Shaping a nanobody against the atnA carrier domain

A phenylalanine on a helix offers its aromatic ring at a site it shares with several other nonpolar side chains, a serine and an aspartate. This site belongs to the target, the carrier domain of the nonribosomal peptide synthetase atnA from Emericella nidulans.

Target sequence: EPVTETEKAVASLWSQVLKIPYESFGLNDNFFRLGGDSISAMKLSAAARSTGMSLTVAKIFGHPTLEAMSQIAVELS

Starting nanobody: EVQLVESGGGLVQAGDSLRLSCTASGRTSSSDPMAWFRQAPGKEREFVSVIIWEVDFTDYADSVRGRFSISADSAKNTVYLQMNSLKPEDTAVYYCAVARRYYADYERFRRDIEHWGQGTQVTVSS

This is the structural model for those sequences.
Amino acid sequence: EPVTETEKAVASLWSQVLKIPYESFGLNDNFFRLGGDSISAMKLSAAARSTGMSLTVAKIFGHPTLEAMSQIAVELS
Amino acid sequence: EVQLVESGGGLVQAGDSLRLSCTASGRTSSSDPMAWFRQAPGKEREFVSVIIWEVDFTDYADSVRGRFSISADSAKNTVYLQMNSLKPEDTAVYYCAVARRYYADYERFRRDIEHWGQGTQVTVSS
Repeated sequence: EPVTETEKAVASLWSQVLKIPYESFGLNDNFFRLGGDSISAMKLSAAARSTGMSLTVAKIFGHPTLEAMSQIAVELS
Repeated sequence: EVQLVESGGGLVQAGDSLRLSCTASGRTSSSDPMAWFRQAPGKEREFVSVIIWEVDFTDYADSVRGRFSISADSAKNTVYLQMNSLKPEDTAVYYCAVARRYYADYERFRRDIEHWGQGTQVTVSS
């Protein structure tokens, strides 16, 4: 389960973008195994930016678990 | 209708470089994945590289990572594959491809390709 505020924020975005319940996945789950593709990665990237985080599509593909992706998300100033 | 025309193939020696080009005509988008696949005799078509220009994303098969570089000129609807340090194992027909979506699973990606080029032969002699 998500613990940090960043993990909770990223998990909320996954839930919105993939259209799956927030409670249905955890830190070790993989965005692409849950149905993600390049279209949803682009949506996730845009959604992250609109909430003040930088997650590029390259980073999403490179760090596909909730835990890893949350670790590389960058707060925008 | 999308049409893909590859060029730049040829005969080279191991260690040489070669640059492939693929020009798309018809309806494409800078967010559409454009990719290179290759097929050696008696083998299935395998993923080489992909670019999604809109989001500055590229990916490579492990066998070519560090040696091949994909780039695009979106104004000309052209994708390039720079192939350095070529090996005899790189000998294949190289195909340009375009899809609506890219998947981390290369086999699924291959099955979802909408348009293929005719291919260009690359032969690397030892």

All structures and binding effects here are computed, and nothing has been measured. Numbering runs sequentially along each chain, without an antibody scheme.

At the start, that phenylalanine, target F61, meets binder F57 in the CDR2 loop and binder Y102 and A104 in CDR3. Binder S31 and V55 rest against target M42, while binder R101 and Y103 meet target D37. Each variant makes one swap in the baseline, the best nanobody so far.

What happens with A to F at position 104, in CDR3?

Prediction: The swap is expected to hurt. Alanine rests against target F61, but with phenylalanine the nanobody has no reliable modelled placement. Aromatic rings often pair well, yet this one may be too bulky for the space.

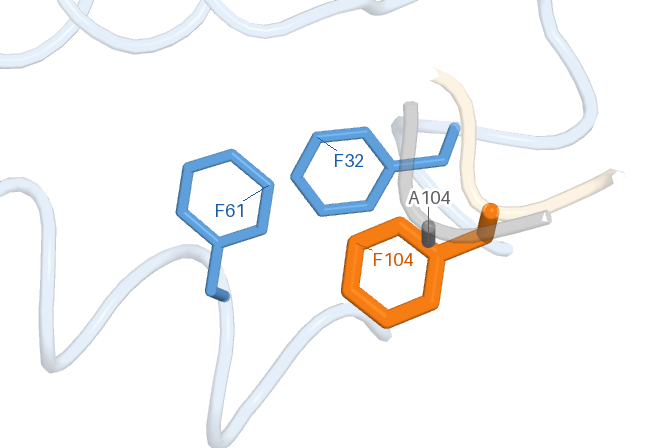
A to F at position 104, with the old side chain gray, the new one orange, and target F32 and F61 blue. Each close-up shows one of several predicted models, with close polar atoms joined by dashes; only those that persist from model to model count as bonds in the text.

How does V to I at position 55, in CDR2, fare?

Prediction: It is expected to hurt. Valine sits against target M42 and V57, whereas the variant cannot be placed with confidence. Isoleucine is also nonpolar, so its extra carbon may be crowding a close fit.

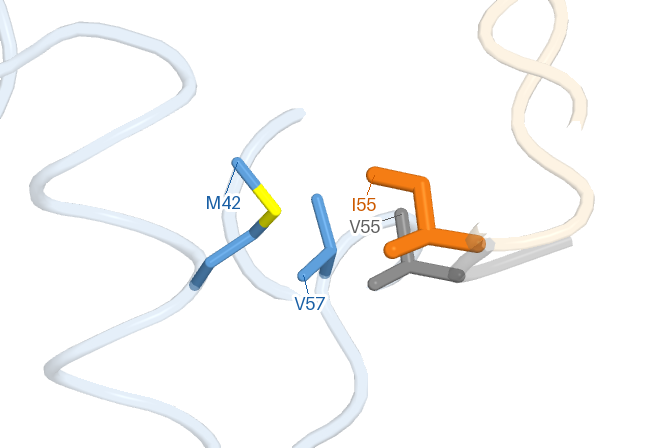
V to I at position 55, beside target M42 and V57.

What about I to V at position 52, also in CDR2?

Prediction: Shortening this side chain is expected to hurt. Isoleucine only grazes target S38, yet valine leaves the binding arrangement uncertain. That faint contact does not explain the result.

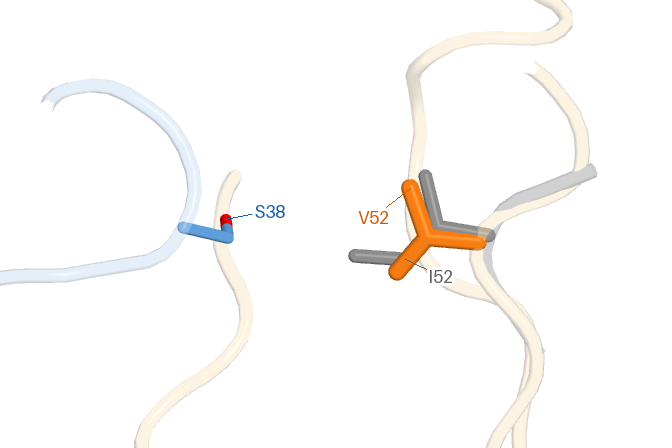
I to V at position 52 near target S38, with the variant overlaid on the baseline's pose.

What follows from F to W at position 57, in CDR2?

Prediction: Tryptophan is expected to hurt. Binder F57 lies across target V57, A58 and F61, a nonpolar helical surface, and the variant finds no dependable fit. The larger double ring may not sit as neatly there.

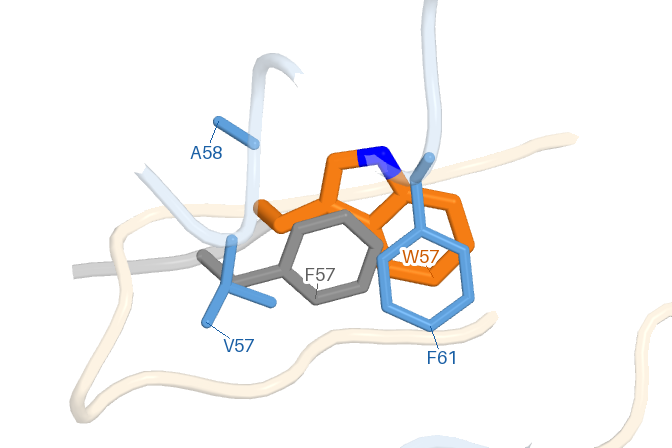
F to W at binder position 57, with target V57, A58 and F61.

How does the design respond to Y to F at position 102, in CDR3?

Prediction: This swap is expected to help, and the variant becomes the baseline. Both rings meet target F61, and both residues hydrogen-bond through their backbone to target S38, including its backbone. Binder A104 also gains contact with target F32. Losing the hydroxyl plausibly suits these nonpolar surroundings.

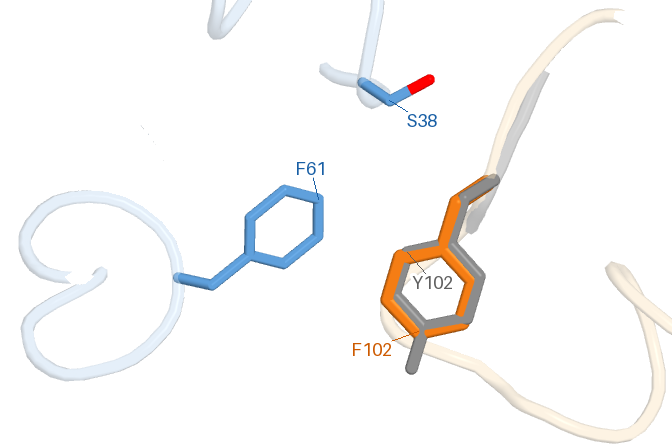
Y to F at position 102, alongside target S38 and F61.

What does F to N at position 102 do?

Prediction: It is expected to hurt badly, so phenylalanine stays. The baseline's hydrogen bonds to target S38 and packing against F61 give way to an uncertain complex. Asparagine has the same backbone groups, which suggests that the ring helps hold them in place.

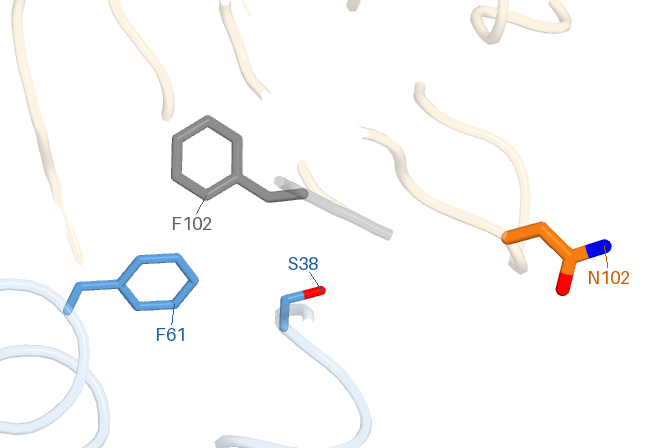
F to N at position 102, superimposed on the baseline's pose with target S38 and F61.

Back in CDR2, what comes of I to L at position 52?

Prediction: Leucine is expected to hurt. Isoleucine's light touch on target S38 is replaced by no trustworthy placement at all. Since valine also falls short, isoleucine's particular shape may support the loop.

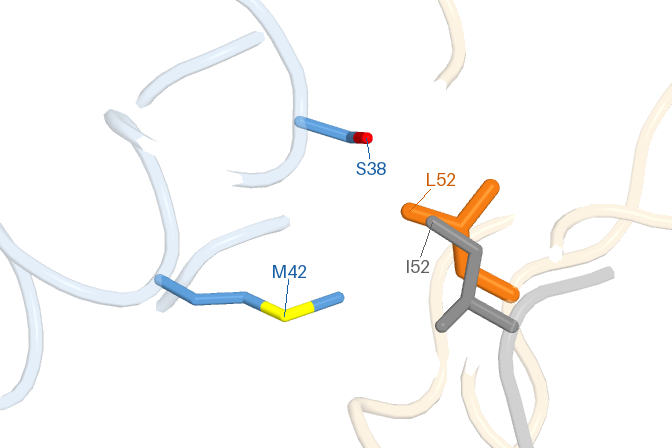
I to L at position 52, near target S38 and M42.

What is the effect of R to I at position 100, in CDR3?

Prediction: The swap is expected to help and joins the baseline. Both side chains merely brush target I39, so the contacts offer no clear reason. Removing a charge or adding a branched side chain might favor a useful loop shape.

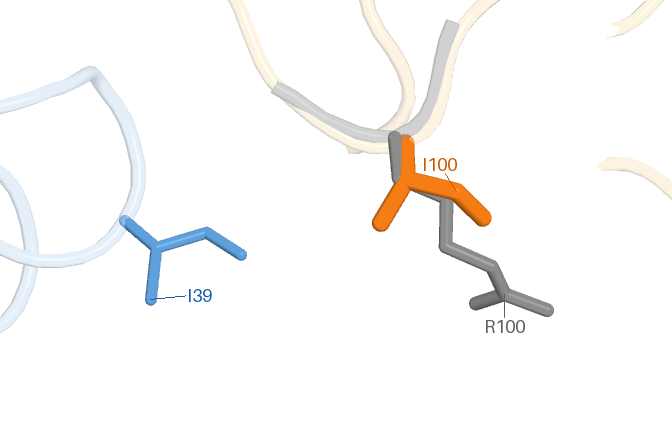
R to I at position 100, next to target I39.

How does D to G at position 56, in CDR2, turn out?

Prediction: Glycine is expected to hurt greatly. Neither residue holds a steady contact with the target, leaving the cause unclear. One possibility is that glycine loosens the backbone between binder V55 and F57, which both touch the target.

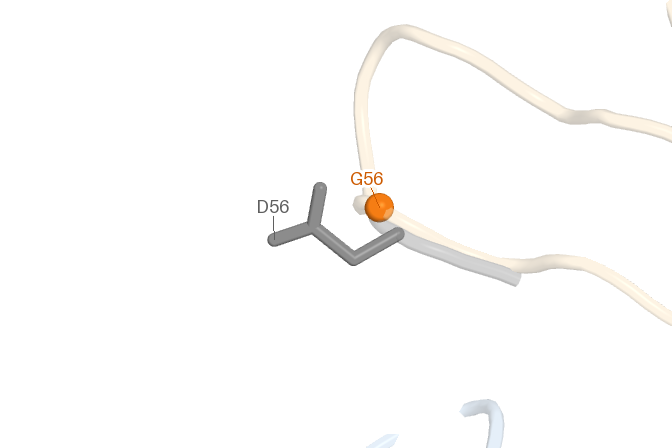
D to G at position 56, with no target residue close enough to draw.

What if the swap is A to L at position 104?

Prediction: This is expected to hurt severely. Leucine still meets target F32 and F61, as alanine does, but the nanobody shifts and binder F57 loses contact with target V57. As with phenylalanine here, excess bulk is a likely cause.

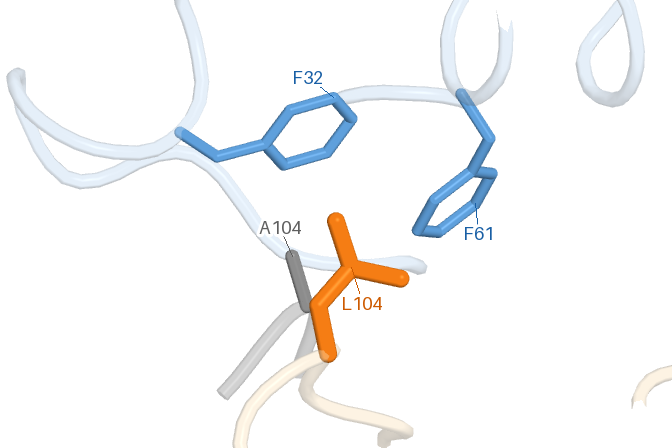
A to L at position 104, beside target F32 and F61.

Where does R to T at position 101, in CDR3, lead?

Prediction: Threonine is expected to hurt a great deal. Arginine lies against target D37 and I39 and forms a salt bridge with D37, while the variant has no convincing bound position. A short, neutral residue probably cannot replace that reach and charge.

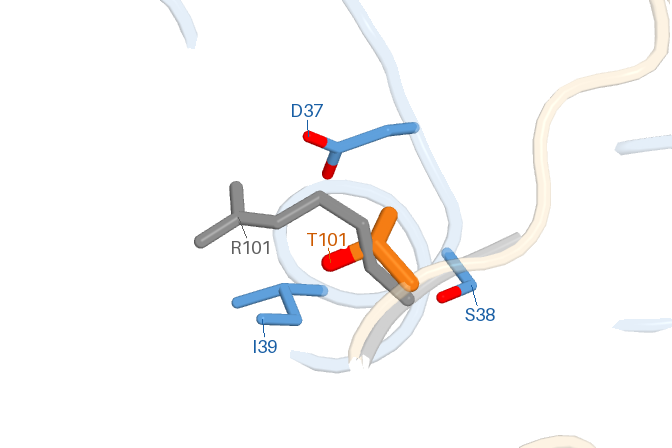
R to T at position 101, overlaid on the baseline's pose with target D37, S38 and I39.

How does F to L at position 57 compare with the baseline?

Prediction: The swap is expected to hurt. Leucine keeps the contact with target F61 but loses those with target V57 and A58. Taken with the tryptophan variant, this suggests that phenylalanine has the size and shape to span the patch.

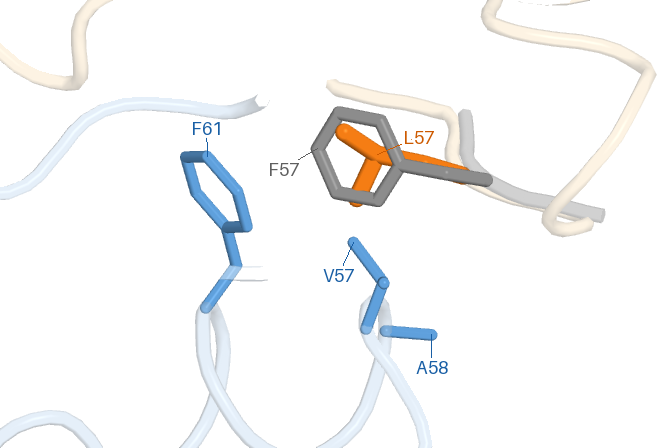
F to L at binder position 57, shown with target V57, A58 and F61.

What results from A to P at position 104?

Prediction: Proline is expected to help, and it is carried forward. It keeps alanine's contacts with target F32 and F61, although binder F57 loses target V57. The contacts alone do not explain the gain, but proline may stiffen CDR3 while staying more compact than leucine or phenylalanine.

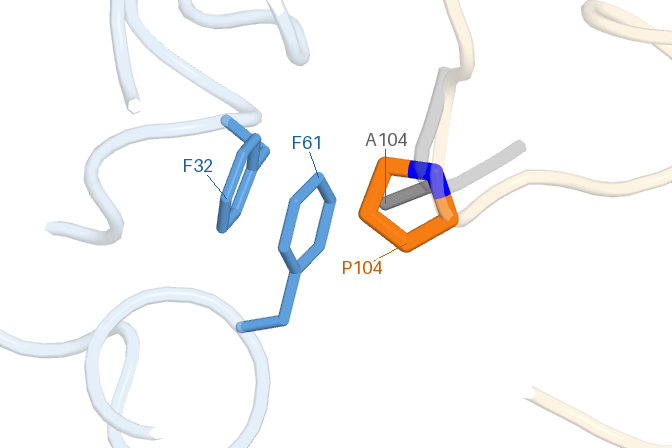
A to P at position 104, with target F32 and F61.

On this baseline, what does R to S at position 101 bring?

Prediction: It is expected to hurt. Serine still touches target D37 and I39, but a hydrogen bond to D37 replaces the salt bridge. Both neutral replacements fall behind arginine, pointing to a role for the positive charge.

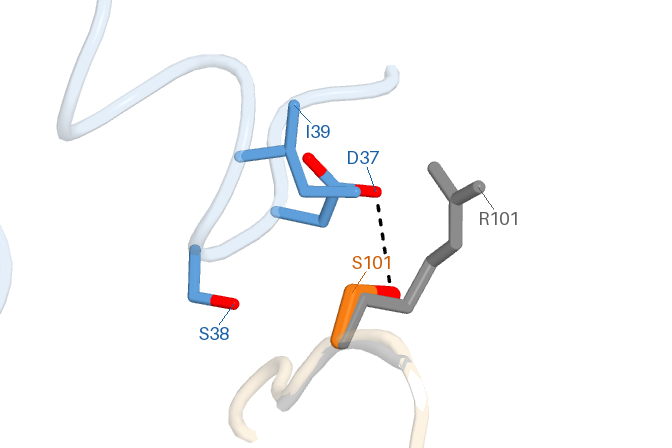
R to S at position 101, near target D37, S38 and I39.

Farther along CDR3, what happens with R to L at position 110?

Prediction: Little change is expected, and the baseline keeps arginine. Neither residue has a lasting contact with the target, which may be why the charge is dispensable here.

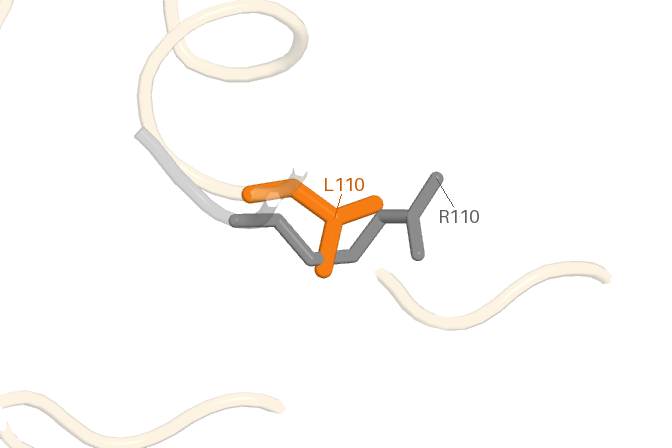
R to L at position 110, with no target residue near enough to show.

And how does I to V at position 113, also in CDR3, fare?

Prediction: This swap is expected neither to help nor to hurt, so isoleucine remains. The position makes no steady target contact before or after, and it seems to tolerate losing a carbon.

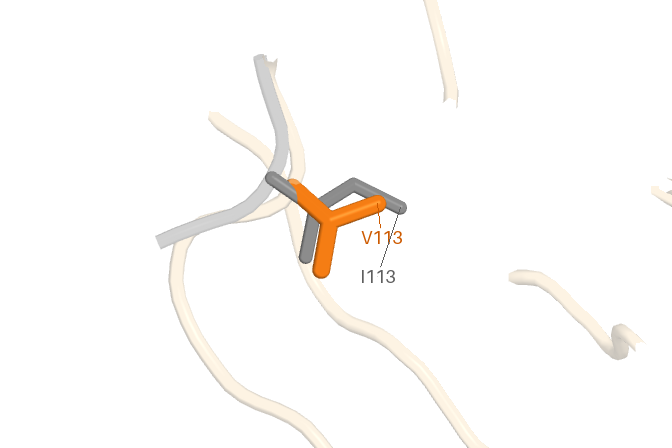
I to V at position 113, too far from the target for any of its residues to appear.

What is the outcome of F to R at position 102?

Prediction: Arginine is expected to hurt sharply, and the baseline keeps phenylalanine. That residue leans on target F61 and hydrogen-bonds through its backbone to target S38, whereas the variant cannot be reliably positioned. A flexible, charged side chain is probably a poor partner for F61, much like the polar asparagine.

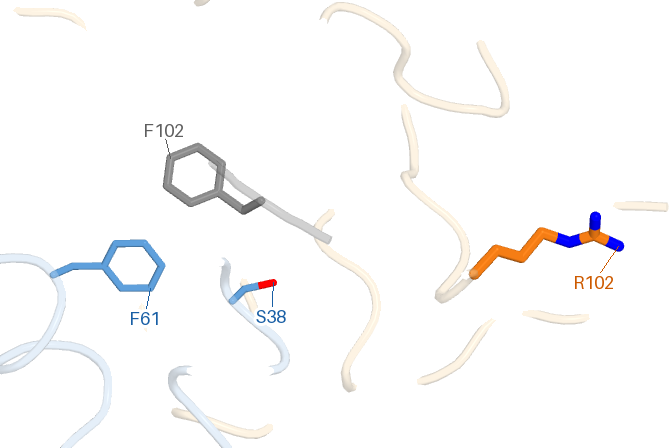
F to R at position 102, laid over the baseline's pose with target S38 and F61.

What comes of S to V at position 31, in CDR1?

Prediction: Binding is expected to stay about the same, and serine is retained. Both residues rest against target M42, and a more nonpolar partner apparently adds little there.

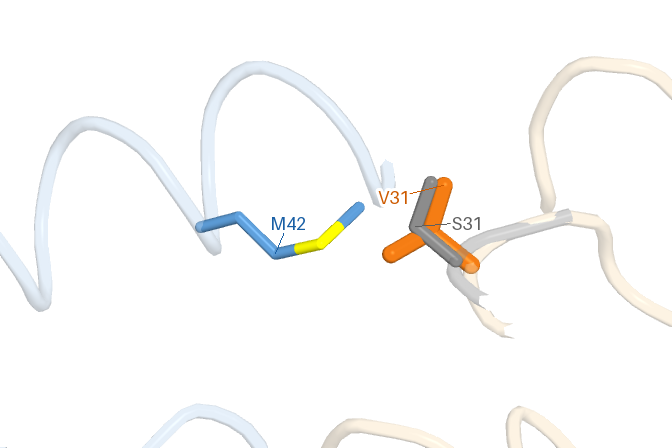
S to V at position 31, beside target M42.

The best design overall carries three swaps: R to I at position 100, Y to F at position 102 and A to P at position 104. It is predicted to bind far better than the starting nanobody, with moderate confidence in the modelled interface.

Final nanobody: EVQLVESGGGLVQAGDSLRLSCTASGRTSSSDPMAWFRQAPGKEREFVSVIIWEVDFTDYADSVRGRFSISADSAKNTVYLQMNSLKPEDTAVYYCAVAIRFYPDYERFRRDIEHWGQGTQVTVSS

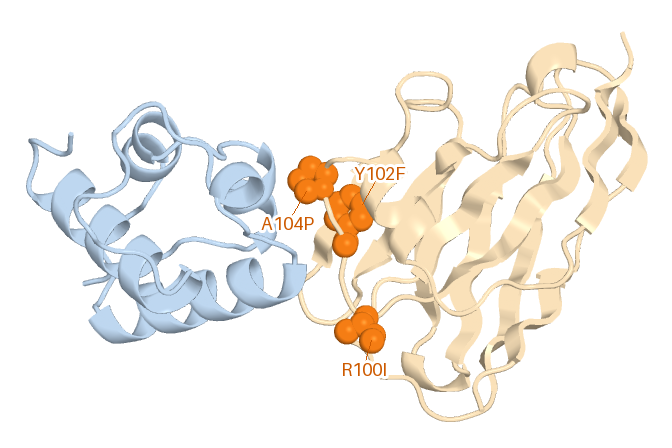
The whole final complex, with the target pale blue, the nanobody pale orange, and the side chains that differ from the start as orange spheres.

Against this target, the predictions favor closely fitted nonpolar side chains around target F61: phenylalanine at binder positions 57 and 102, and a compact proline at 104 that also meets target F32. On the polar side, they favor arginine at binder 101 for its salt bridge to target D37, with binder Y103 resting alongside and the backbone of binder F102 hydrogen-bonded to target S38. Valine at binder 55 suits target M42 and V57, while binder 31 accepts serine or valine.

The predictions also favor binder I52, D56 and I100, although these make little or no contact with the target. They weigh against extra bulk at binder positions 55 and 57, leucine at 57, large side chains at 104, short neutral ones at 101, polar or charged ones at 102, and glycine at 56.